Side-chain replacements in a minibinder for a DUF2867 protein

A tryptophan, with its broad double ring, is the most distinctive residue of the site considered here. It lies on a helix of the target, a DUF2867 domain-containing protein from Heliobacteriaceae. The binder is a 66-residue minibinder with two helices joined by a loop. All structures and effects on binding described here are computed, not measured.

Target sequence: MSKIIVEEVALPVDSVLKESLERVDYVDAYRIPWPEGVEKDVVALIDGLFTSAPAWTTALTEFRNRVVPYFGIKVPESNSQMRAADFDFTPGSKGSFFRVYEREEDEIVVGDDDRHLNFRISFMLDREESNSLKQEDAKVWAVVSTAVQFHNWLGKAYFLPVRPFHRRMVPAMLKSLASKSRVKKA

Starting binder sequence: SLEFVFIFIFIYIYFYYKVELELIKLDYELGSDDEEYERRPRKVFKRYKKYTKIFLRLFLRYLRSQ

Here is the predicted structure of the unmutated complex.
């Protein structure tokens, strides 16, 4: 079996992620080939990522949400238990997801603002241009990108220990989606 | 309190290495080499024990200095 390789890449030039913040102090982007079995639609990508996420990513998020109030860091509100497929991704909408900041045909940007930092996460369907020496294939990529703006030293201090977990969580979610969308008949 | 901070750091070390182990497991579910699957978790656990012991010694030294 071939490995699923998650690639760290530069933020796609078409992405509106950077326009969603006044200033970008941290950014990363990870991609895989668009997973077979997932409809070529950004909402389907988001739904697949959250439904296929490894259990340990959920456990980490729950642990984080129990601990950070003792350090004065905002916890997302849990006003709704809507699944991604049921959620209206209109800009300004909120629920169990963070706030929607941008909605494009091939990209959705969500996030939240806090007194210590603002963050954004982009989910994108990125189409490679077919104008290359290879005569055939325009590839379609699933890209998850993250951008952060720090307001003060507490935002930086919070993000420093979180960064290693973040940089592992996104690739793991993409790998898990790719694995589960291939649907094995073993 | 400072004791709470030490407990937090201990839990952080645990989750750091737990996540490394889960990533190795996920790689093998996606078709990685079986021989590497046996060796990688052993190395991760060895580092976890090493750093946990180092941190515990620092914490006990701090308590004795109080």
């Amino acid at each position: 079996m071939s490995k699923i390789i998650v690639e760290e890449v530069a933020l796609p030039v078409d992405s509106v992620l950077k326009e969603s913040l006044e200033r970008v102090d941290y950014v990363d982007a990870y991609r895989i080939p668009w997973p077979e079995g997932v409809e070529k639609d950004v909402v389907a990508l988001i739904d697949g990522l959250f439904t296929s996420a490894p259990a340990w990513t959920t456990a980490l998020t729950e642990f984080r949400n129990r601990v950070v109030p003792y350090f004065g860091i905002k916890v997302p509100e849990s006003n709704s238990q809507m699944r991604a497929a049921d959620f209206d991704f209109t800009p300004g909408s909120k629920g169990s997801f963070f706030r929607v900041y941008e909605r494009e045909e091939d990209e959705i940007v969500v996030g939240d603002d806090d007194r210590h930092l603002n963050f954004r996460i982009s989910f994108m369907l990125d189409r490679e241009e077919s104008n290359s020496l290879k005569q055939e294939d325009a590839k379609v990529w699933a890209v998850v990108s993250t951008a952060v703006q720090f307001h003060n030293w507490l935002g930086k201090a919070y993000f420093l220990p979180v960064r290693p977990f973040h940089r592992r969580m996104v690739p793991a979610m993409l790998k898990s989606l790719a694995s589960k969308s291939r649907v094995k008949k073993a | 309190s400072l004791e709470f901070v030490f407990i937090f750091i201990f839990i952080y070390i645990y989750f750091y290495y737990k996540v490394e182990l889960e990533l190795i497991k996920l790689d093998y579910e996606l078709g990685s080499d079986d021989e590497e699957y046996e060796r990688r978790p052993r190395k991760v656990f060895k580092r976890y024990k090493k750093y946990t012991k180092i941190f515990l010694r620092l914490f006990l030294r701090y308590l004795r200095s109080q």

Each variant is made by replacing residues in the current lead, the best binder so far, and is then compared with it. The starting design is the first lead. It cannot be placed on the target with confidence, so none of its residues has assignable contacts.

Variant 1 carries I11→Y/Y12→M/D27→E, all in the binder's first helix. An aromatic ring moves back one position, and an acidic side chain grows by one carbon. The predicted effect on binding, judged against the current lead, is a reduction. The variant also lacks a reliable placement, so there are no contacts to explain the result.

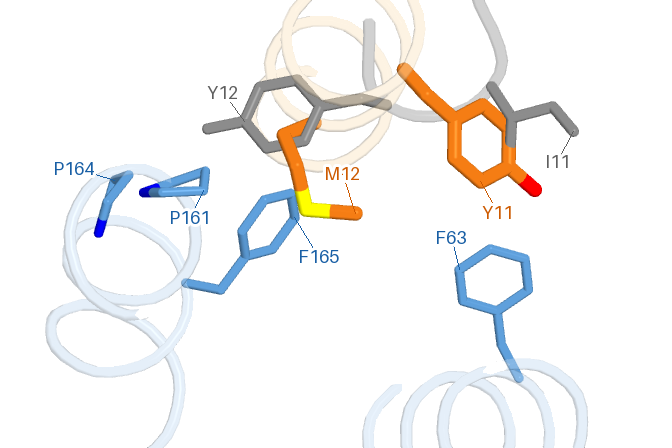
Binder replacements Y12→M and I11→Y, with old side chains in gray, new ones in orange, and target residues F63, P161, P164 and F165 in blue. Throughout, dashed lines are the polar contacts of just the one model drawn; the text follows the consensus of the predictions, so the two can differ.

Variant 2 carries F4→P/L30→I/P41→A, adding a proline near the start of the first helix, changing a leucine to its isomer near the end, and removing a proline from the second helix. With these present, the binder's hold on the target is expected to loosen. No dependable binding mode emerges. Proline cannot donate a backbone hydrogen bond and may disturb the first helix, but its effect cannot be separated from the others.

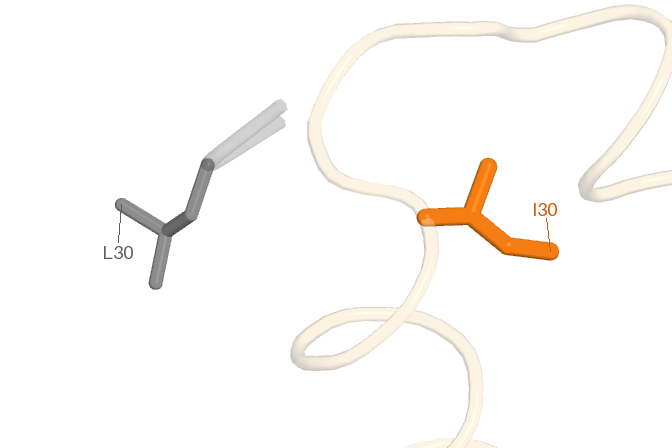
Binder replacement L30→I, with the old binder laid onto the new pose and no target residue near enough to draw.

Variant 3 has the single replacement L23→Q, which exchanges a hydrocarbon side chain in the first helix for a polar amide. The computed outcome, with the current lead as the point of comparison, is a loss. Position 23 may prefer a nonpolar residue, although the binder's placement remains too uncertain to show why.

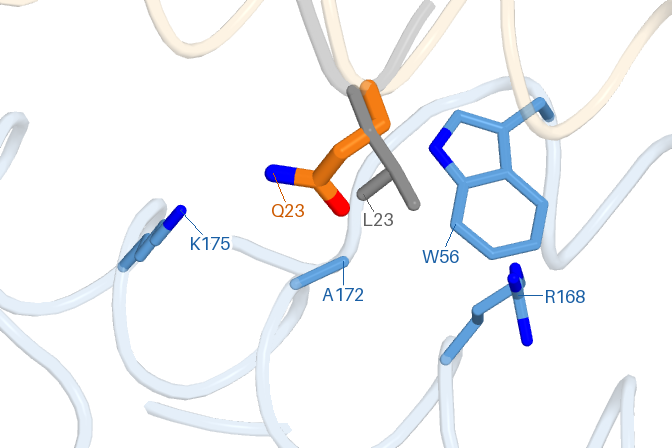
Binder replacement L23→Q, shown with target residues W56, R168, A172 and K175.

Variant 4, F8→V/E22→F/S32→D, removes one aromatic ring from the first helix, installs another in place of a glutamate, and adds a negative charge to the loop. Predicted affinity decreases relative to the current lead. The complex is still poorly defined and offers no explanation.

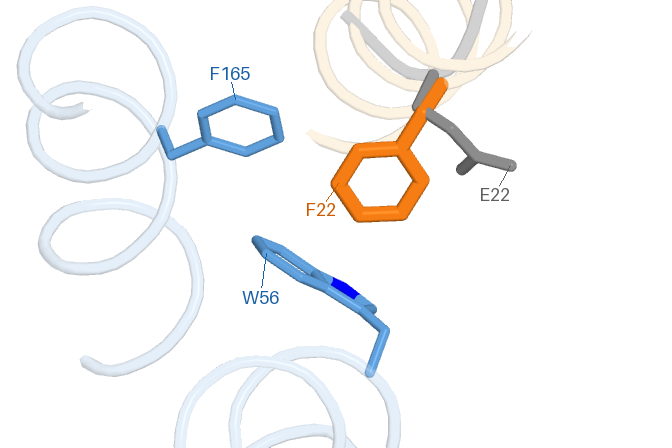
Binder replacement E22→F with target residues W56 and F165, the old binder laid onto the new pose.

Variant 5, E3→T/K18→A/E22→A, exchanges three charged side chains of the first helix for small neutral ones. The modelled effect on binding is a reduction from the current lead. Once again the binder has no settled position from which to infer a cause.

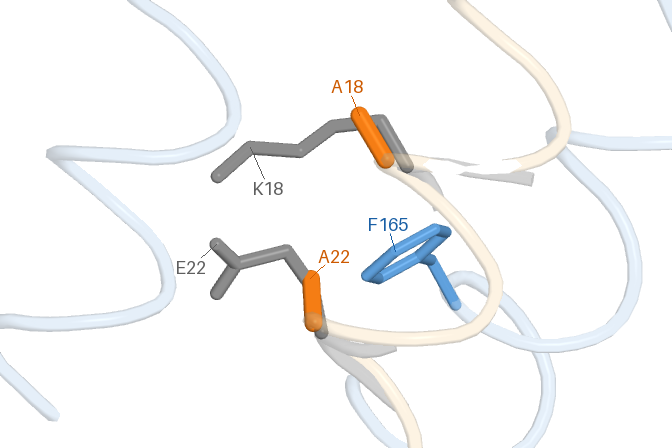
Binder replacements E22→A and K18→A with target residue F165, the old binder superimposed on the new pose.

Variant 6, V19→D/L23→E, puts acids in place of two nonpolar residues one turn apart on the first helix. Provided this pair is present, the binder's hold is predicted to loosen. The loss of a hydrophobic patch is a possible reason, but there are no trustworthy contacts to support it. The starting design remains the lead.

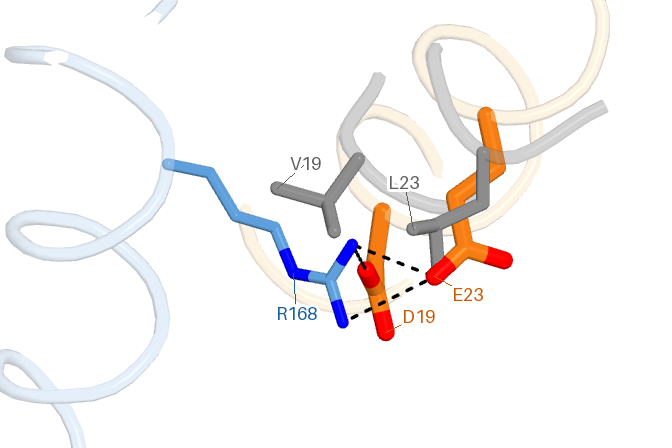
Binder replacements V19→D and L23→E with target residue R168, the old binder laid onto the new pose.

Variant 7 has the single replacement L26→Q, which puts a polar amide in place of a leucine late in the first helix. The computed outcome against the current lead is a large gain. The binder now takes up a well-defined position, in which its Q26 donates a hydrogen bond to the backbone of target A172 and rests against target A172 and K175. Glutamine can pack through its methylene groups while offering a directional bond that leucine cannot make, and this probably helps fix the helix in one register. L26→Q is carried forward.

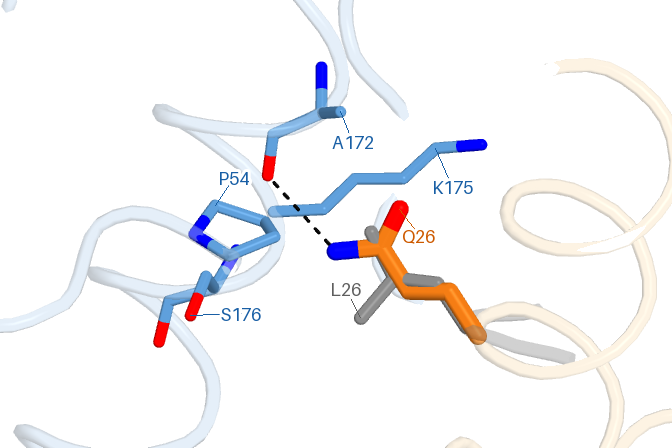
Binder replacement L26→Q, shown with target residues P54, A172, K175 and S176.

Variant 8, F55→G, removes from the second helix a phenylalanine that has no persistent contact with the target. Predicted affinity is roughly maintained. The glycine makes no lasting contact either, and elsewhere binder L30 loses its packing against target K175. Position 55 appears to lie outside the interface, which would explain why so drastic a change matters so little. The replacement is not kept.

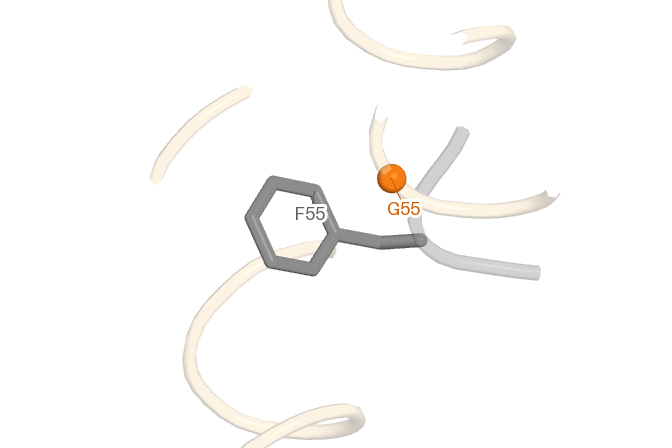
Binder replacement F55→G, with no target residue close enough to be drawn.

Variant 9 carries F15→L/S32→D. Binder F15, in the first helix, lies against target L60, F63 and F165, while S32 in the loop has no regular partner. The predicted effect on binding, judged against the current lead, is an improvement. The new L15 packs against target F165 alone, and D32 forms no stable contact in this model, so the contacts do not readily explain the gain. Leucine may fit the hydrophobic patch more easily, or the added negative charge may suit nearby target lysines. Both replacements pass into the new lead.

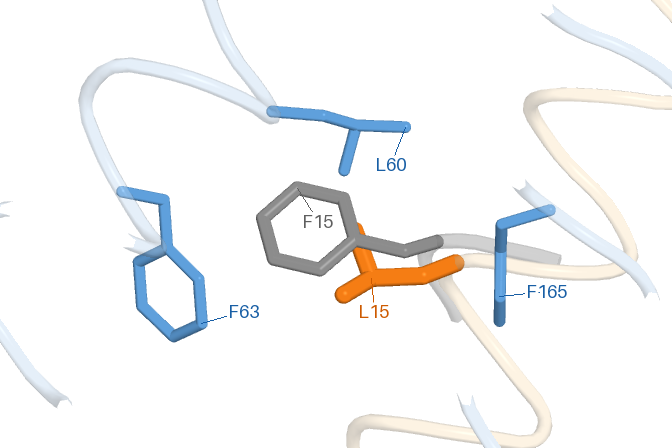
Binder replacement F15→L, shown with target residues L60, F63 and F165.

Variant 10, Y16→F, removes the hydroxyl from a first-helix tyrosine that packs against target F165 and R168 and hydrogen bonds to R168. With this replacement, the binder's hold is expected to stay about the same. The phenylalanine gives up the hydrogen bond, keeps both packing partners and adds target P164. Either the bond is worth little or the extra packing offsets its loss. The lead retains Y16.

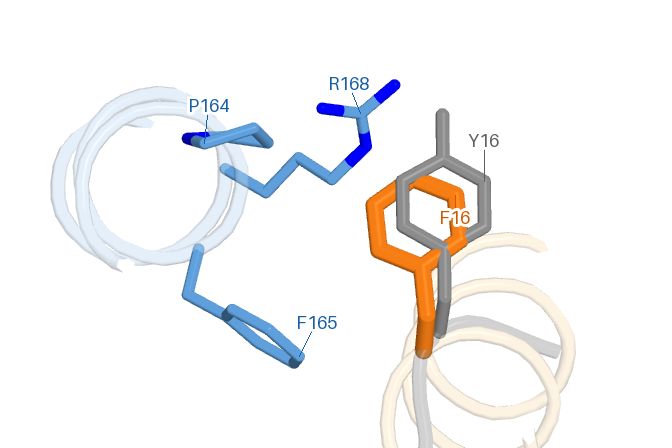
Binder replacement Y16→F, shown with target residues P164, F165 and R168.

Variant 11, V19→D/Q26→E/L30→D, places three acids along the first helix. In the lead, V19 sits against target W56, F165 and R168, Q26 bonds to the backbone of target A172, and L30 touches target I4 and K175. The computed outcome is a large loss, and the binder can no longer be placed reliably. Aspartate at position 19 would have to shed water to lie beside two aromatic rings, and a charged glutamate at 26 cannot donate a hydrogen bond to a backbone carbonyl. Either could contribute, as could the missing leucine.

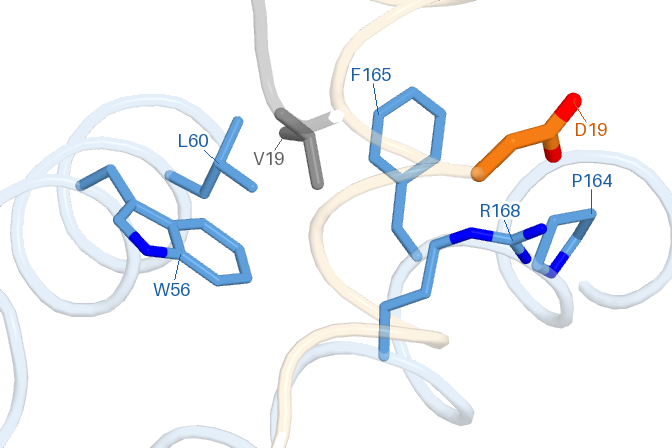
Binder replacement V19→D with target residues W56, L60, P164, F165 and R168, the variant laid onto the earlier design's pose.

Variant 12 carries Q26→K/R42→F/I54→L. Binder Q26 engages target A172 and K175, whereas R42 and I54 in the second helix make no consistent contact. Predicted affinity decreases sharply from that of the current lead, and the defined binding mode disappears. Q26→K is the natural suspect, since it removes the amide and brings a positive charge close to target K175. The other two replacements could still act indirectly through the binder's fold.

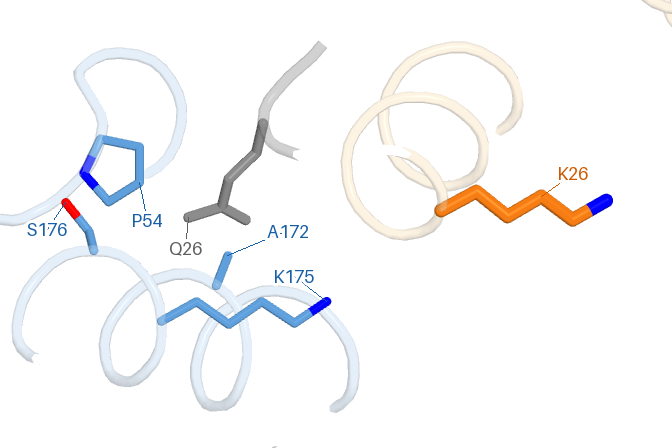
Binder replacement Q26→K with target residues P54, A172, K175 and S176, the variant superimposed on the earlier design's pose.

Variant 13, V19→D/D32→E, changes the valine that meets target W56, F165 and R168 and lengthens a loop acid that has no steady partner. The modelled effect on binding is a large reduction, with no reliable placement left. Because the loop replacement is conservative, the aspartate at 19 is the likelier cause. Any attraction to target R168 seems insufficient to pay for burying a charge among aromatic rings.

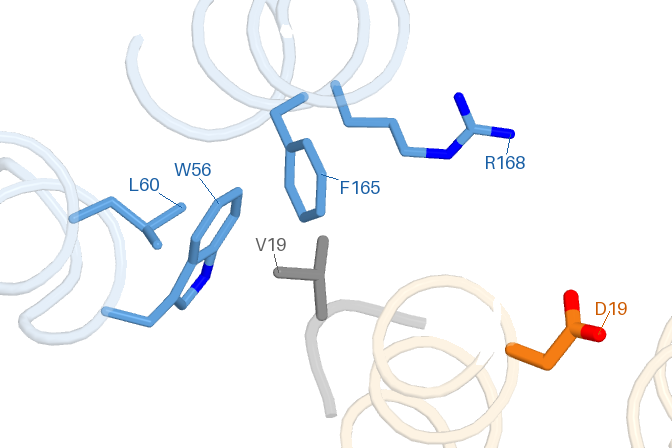
Binder replacement V19→D with target residues W56, L60, F165 and R168, the variant laid onto the earlier design's pose.

Variant 14, E22→V/L23→E, reverses the order of an acidic and a nonpolar residue in the first helix. Both old side chains lie against target W56, and L23 also meets target R168. With this pair present, the binder's hold is predicted to loosen greatly, and its position becomes uncertain. A need for nonpolar surface at position 23 would agree with variants 3 and 6, although E22→V may share the responsibility. Variant 9 remains the lead.

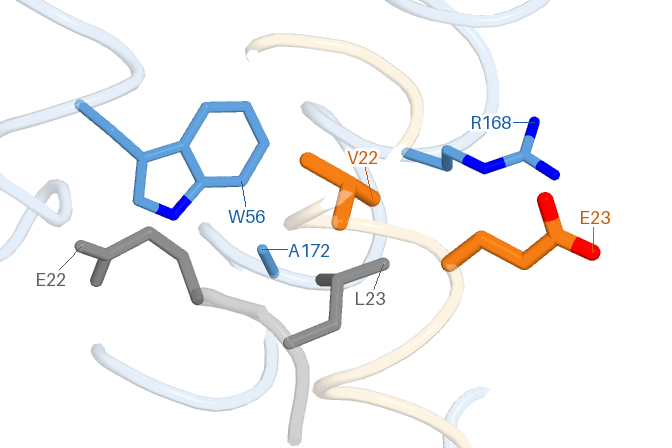
Binder replacements L23→E and E22→V with target residues W56, R168 and A172, the variant superimposed on the earlier design's pose.

Variant 15 carries Y16→F/L23→V/P41→V. Binder Y16 contacts target F165 and R168, L23 contacts target W56 and R168, and P41 in the second helix has no lasting contact. The computed outcome, with the current lead as the point of comparison, is a large gain. F16 packs against target P164, F165 and R168, V23 keeps the leucine's partners, and V41 finds no steady partner.

Since Y16→F alone is neutral, the gain probably depends on one or both valines, perhaps in combination with it. Valine keeps position 23 nonpolar and may let the helix sit closer, while removing the proline may steady the second helix. The contacts do not distinguish these possibilities. All three replacements are carried forward.

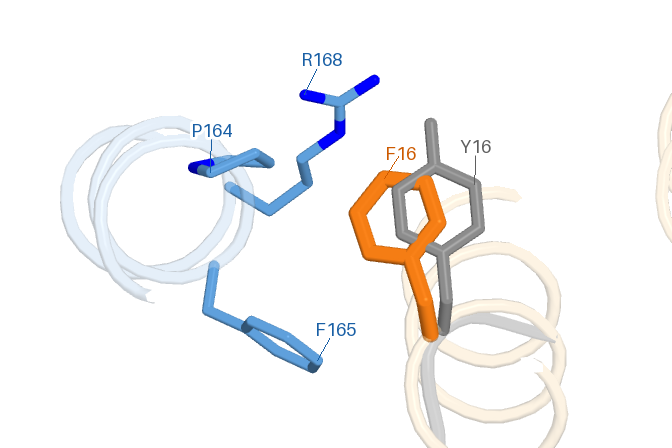
Binder replacement Y16→F, shown with target residues P164, F165 and R168.

Variant 16, V19→A/E22→F, shrinks the valine that touches target W56, F165 and R168 and puts an aromatic ring in place of the glutamate beside target W56. Predicted affinity decreases relative to the current lead. A19 still reaches target W56 and F165, and F22 lies against W56, but binder positions 19 and 23 both lose contact with target R168. Alanine may be too small to fill the space, or the bulky phenylalanine may shift the helix. Neither replacement is kept.

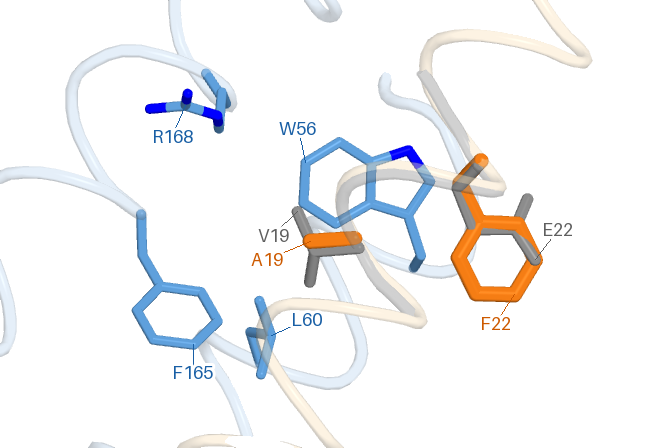
Binder replacements V19→A and E22→F, shown with target residues W56, L60, F165 and R168.

Variant 17, V19→G, removes altogether the side chain that lies against target W56, F165 and R168. The predicted effect on binding, judged against the current lead, is a large reduction. Glycine only grazes target W56 and R168, and a new contact between binder L15 and target F63 does not compensate. This single replacement shows that position 19 matters in its own right, probably because glycine leaves a gap in the interface and also makes the helix more flexible.

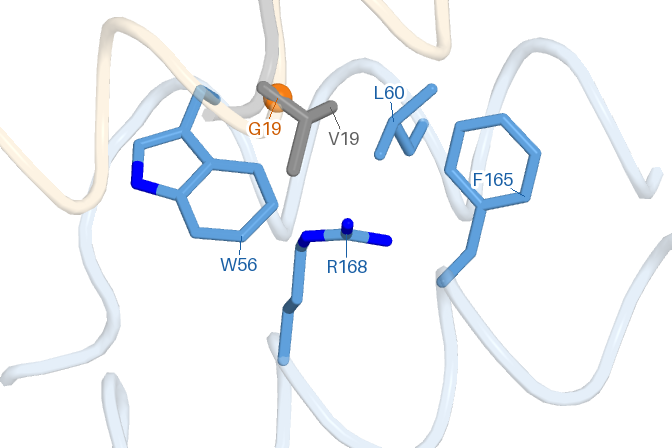
Binder replacement V19→G, shown with target residues W56, L60, F165 and R168.

The best design overall is variant 15, which differs from the start by F15→L/Y16→F/L23→V/L26→Q/S32→D/P41→V. It is predicted to bind far better than the starting design, and its interface is modelled with confidence.

Final binder sequence: SLEFVFIFIFIYIYLFYKVELEVIKQDYELGDDDEEYERRVRKVFKRYKKYTKIFLRLFLRYLRSQ

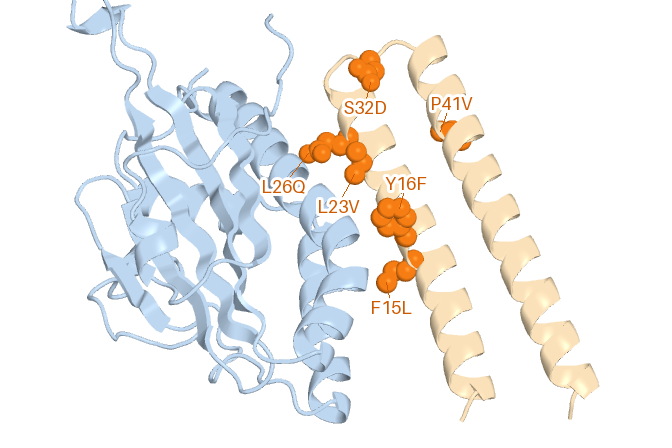
The whole final complex, with the target in pale blue, the binder in pale orange, and side chains that differ from the start as orange spheres.

For this target, the predictions favor one long helix that presents a nonpolar face to W56, F165 and the side chain of R168. At the center, binder V19 touches all three, and V23 lies against target W56 and R168. Compact, branched hydrocarbon suits both positions. Toward the start of the helix, larger nonpolar or aromatic residues extend the face: binder L15 meets target L60 and F165, F16 meets target P164, F165 and R168, and Y12 packs against target P161 and F165 while hydrogen bonding to the P161 backbone.

At the other end, the predictions favor a neutral amide at binder position 26 to bond with the backbone of target A172, followed by the nonpolar L30 against target I4 and K175. Acids are accommodated around the edge. In the final model, binder E20, D27 and D32 form salt bridges with target R168, K175 and K3, respectively, and binder E22 leans on target W56, although no variant isolates the worth of these contacts. The changes to avoid, on the same computed evidence, are glycine at position 19, a polar residue at 23 and a return to leucine at 26. The combined variants also argue against an acid or alanine at 19 and a charge of either sign at 26.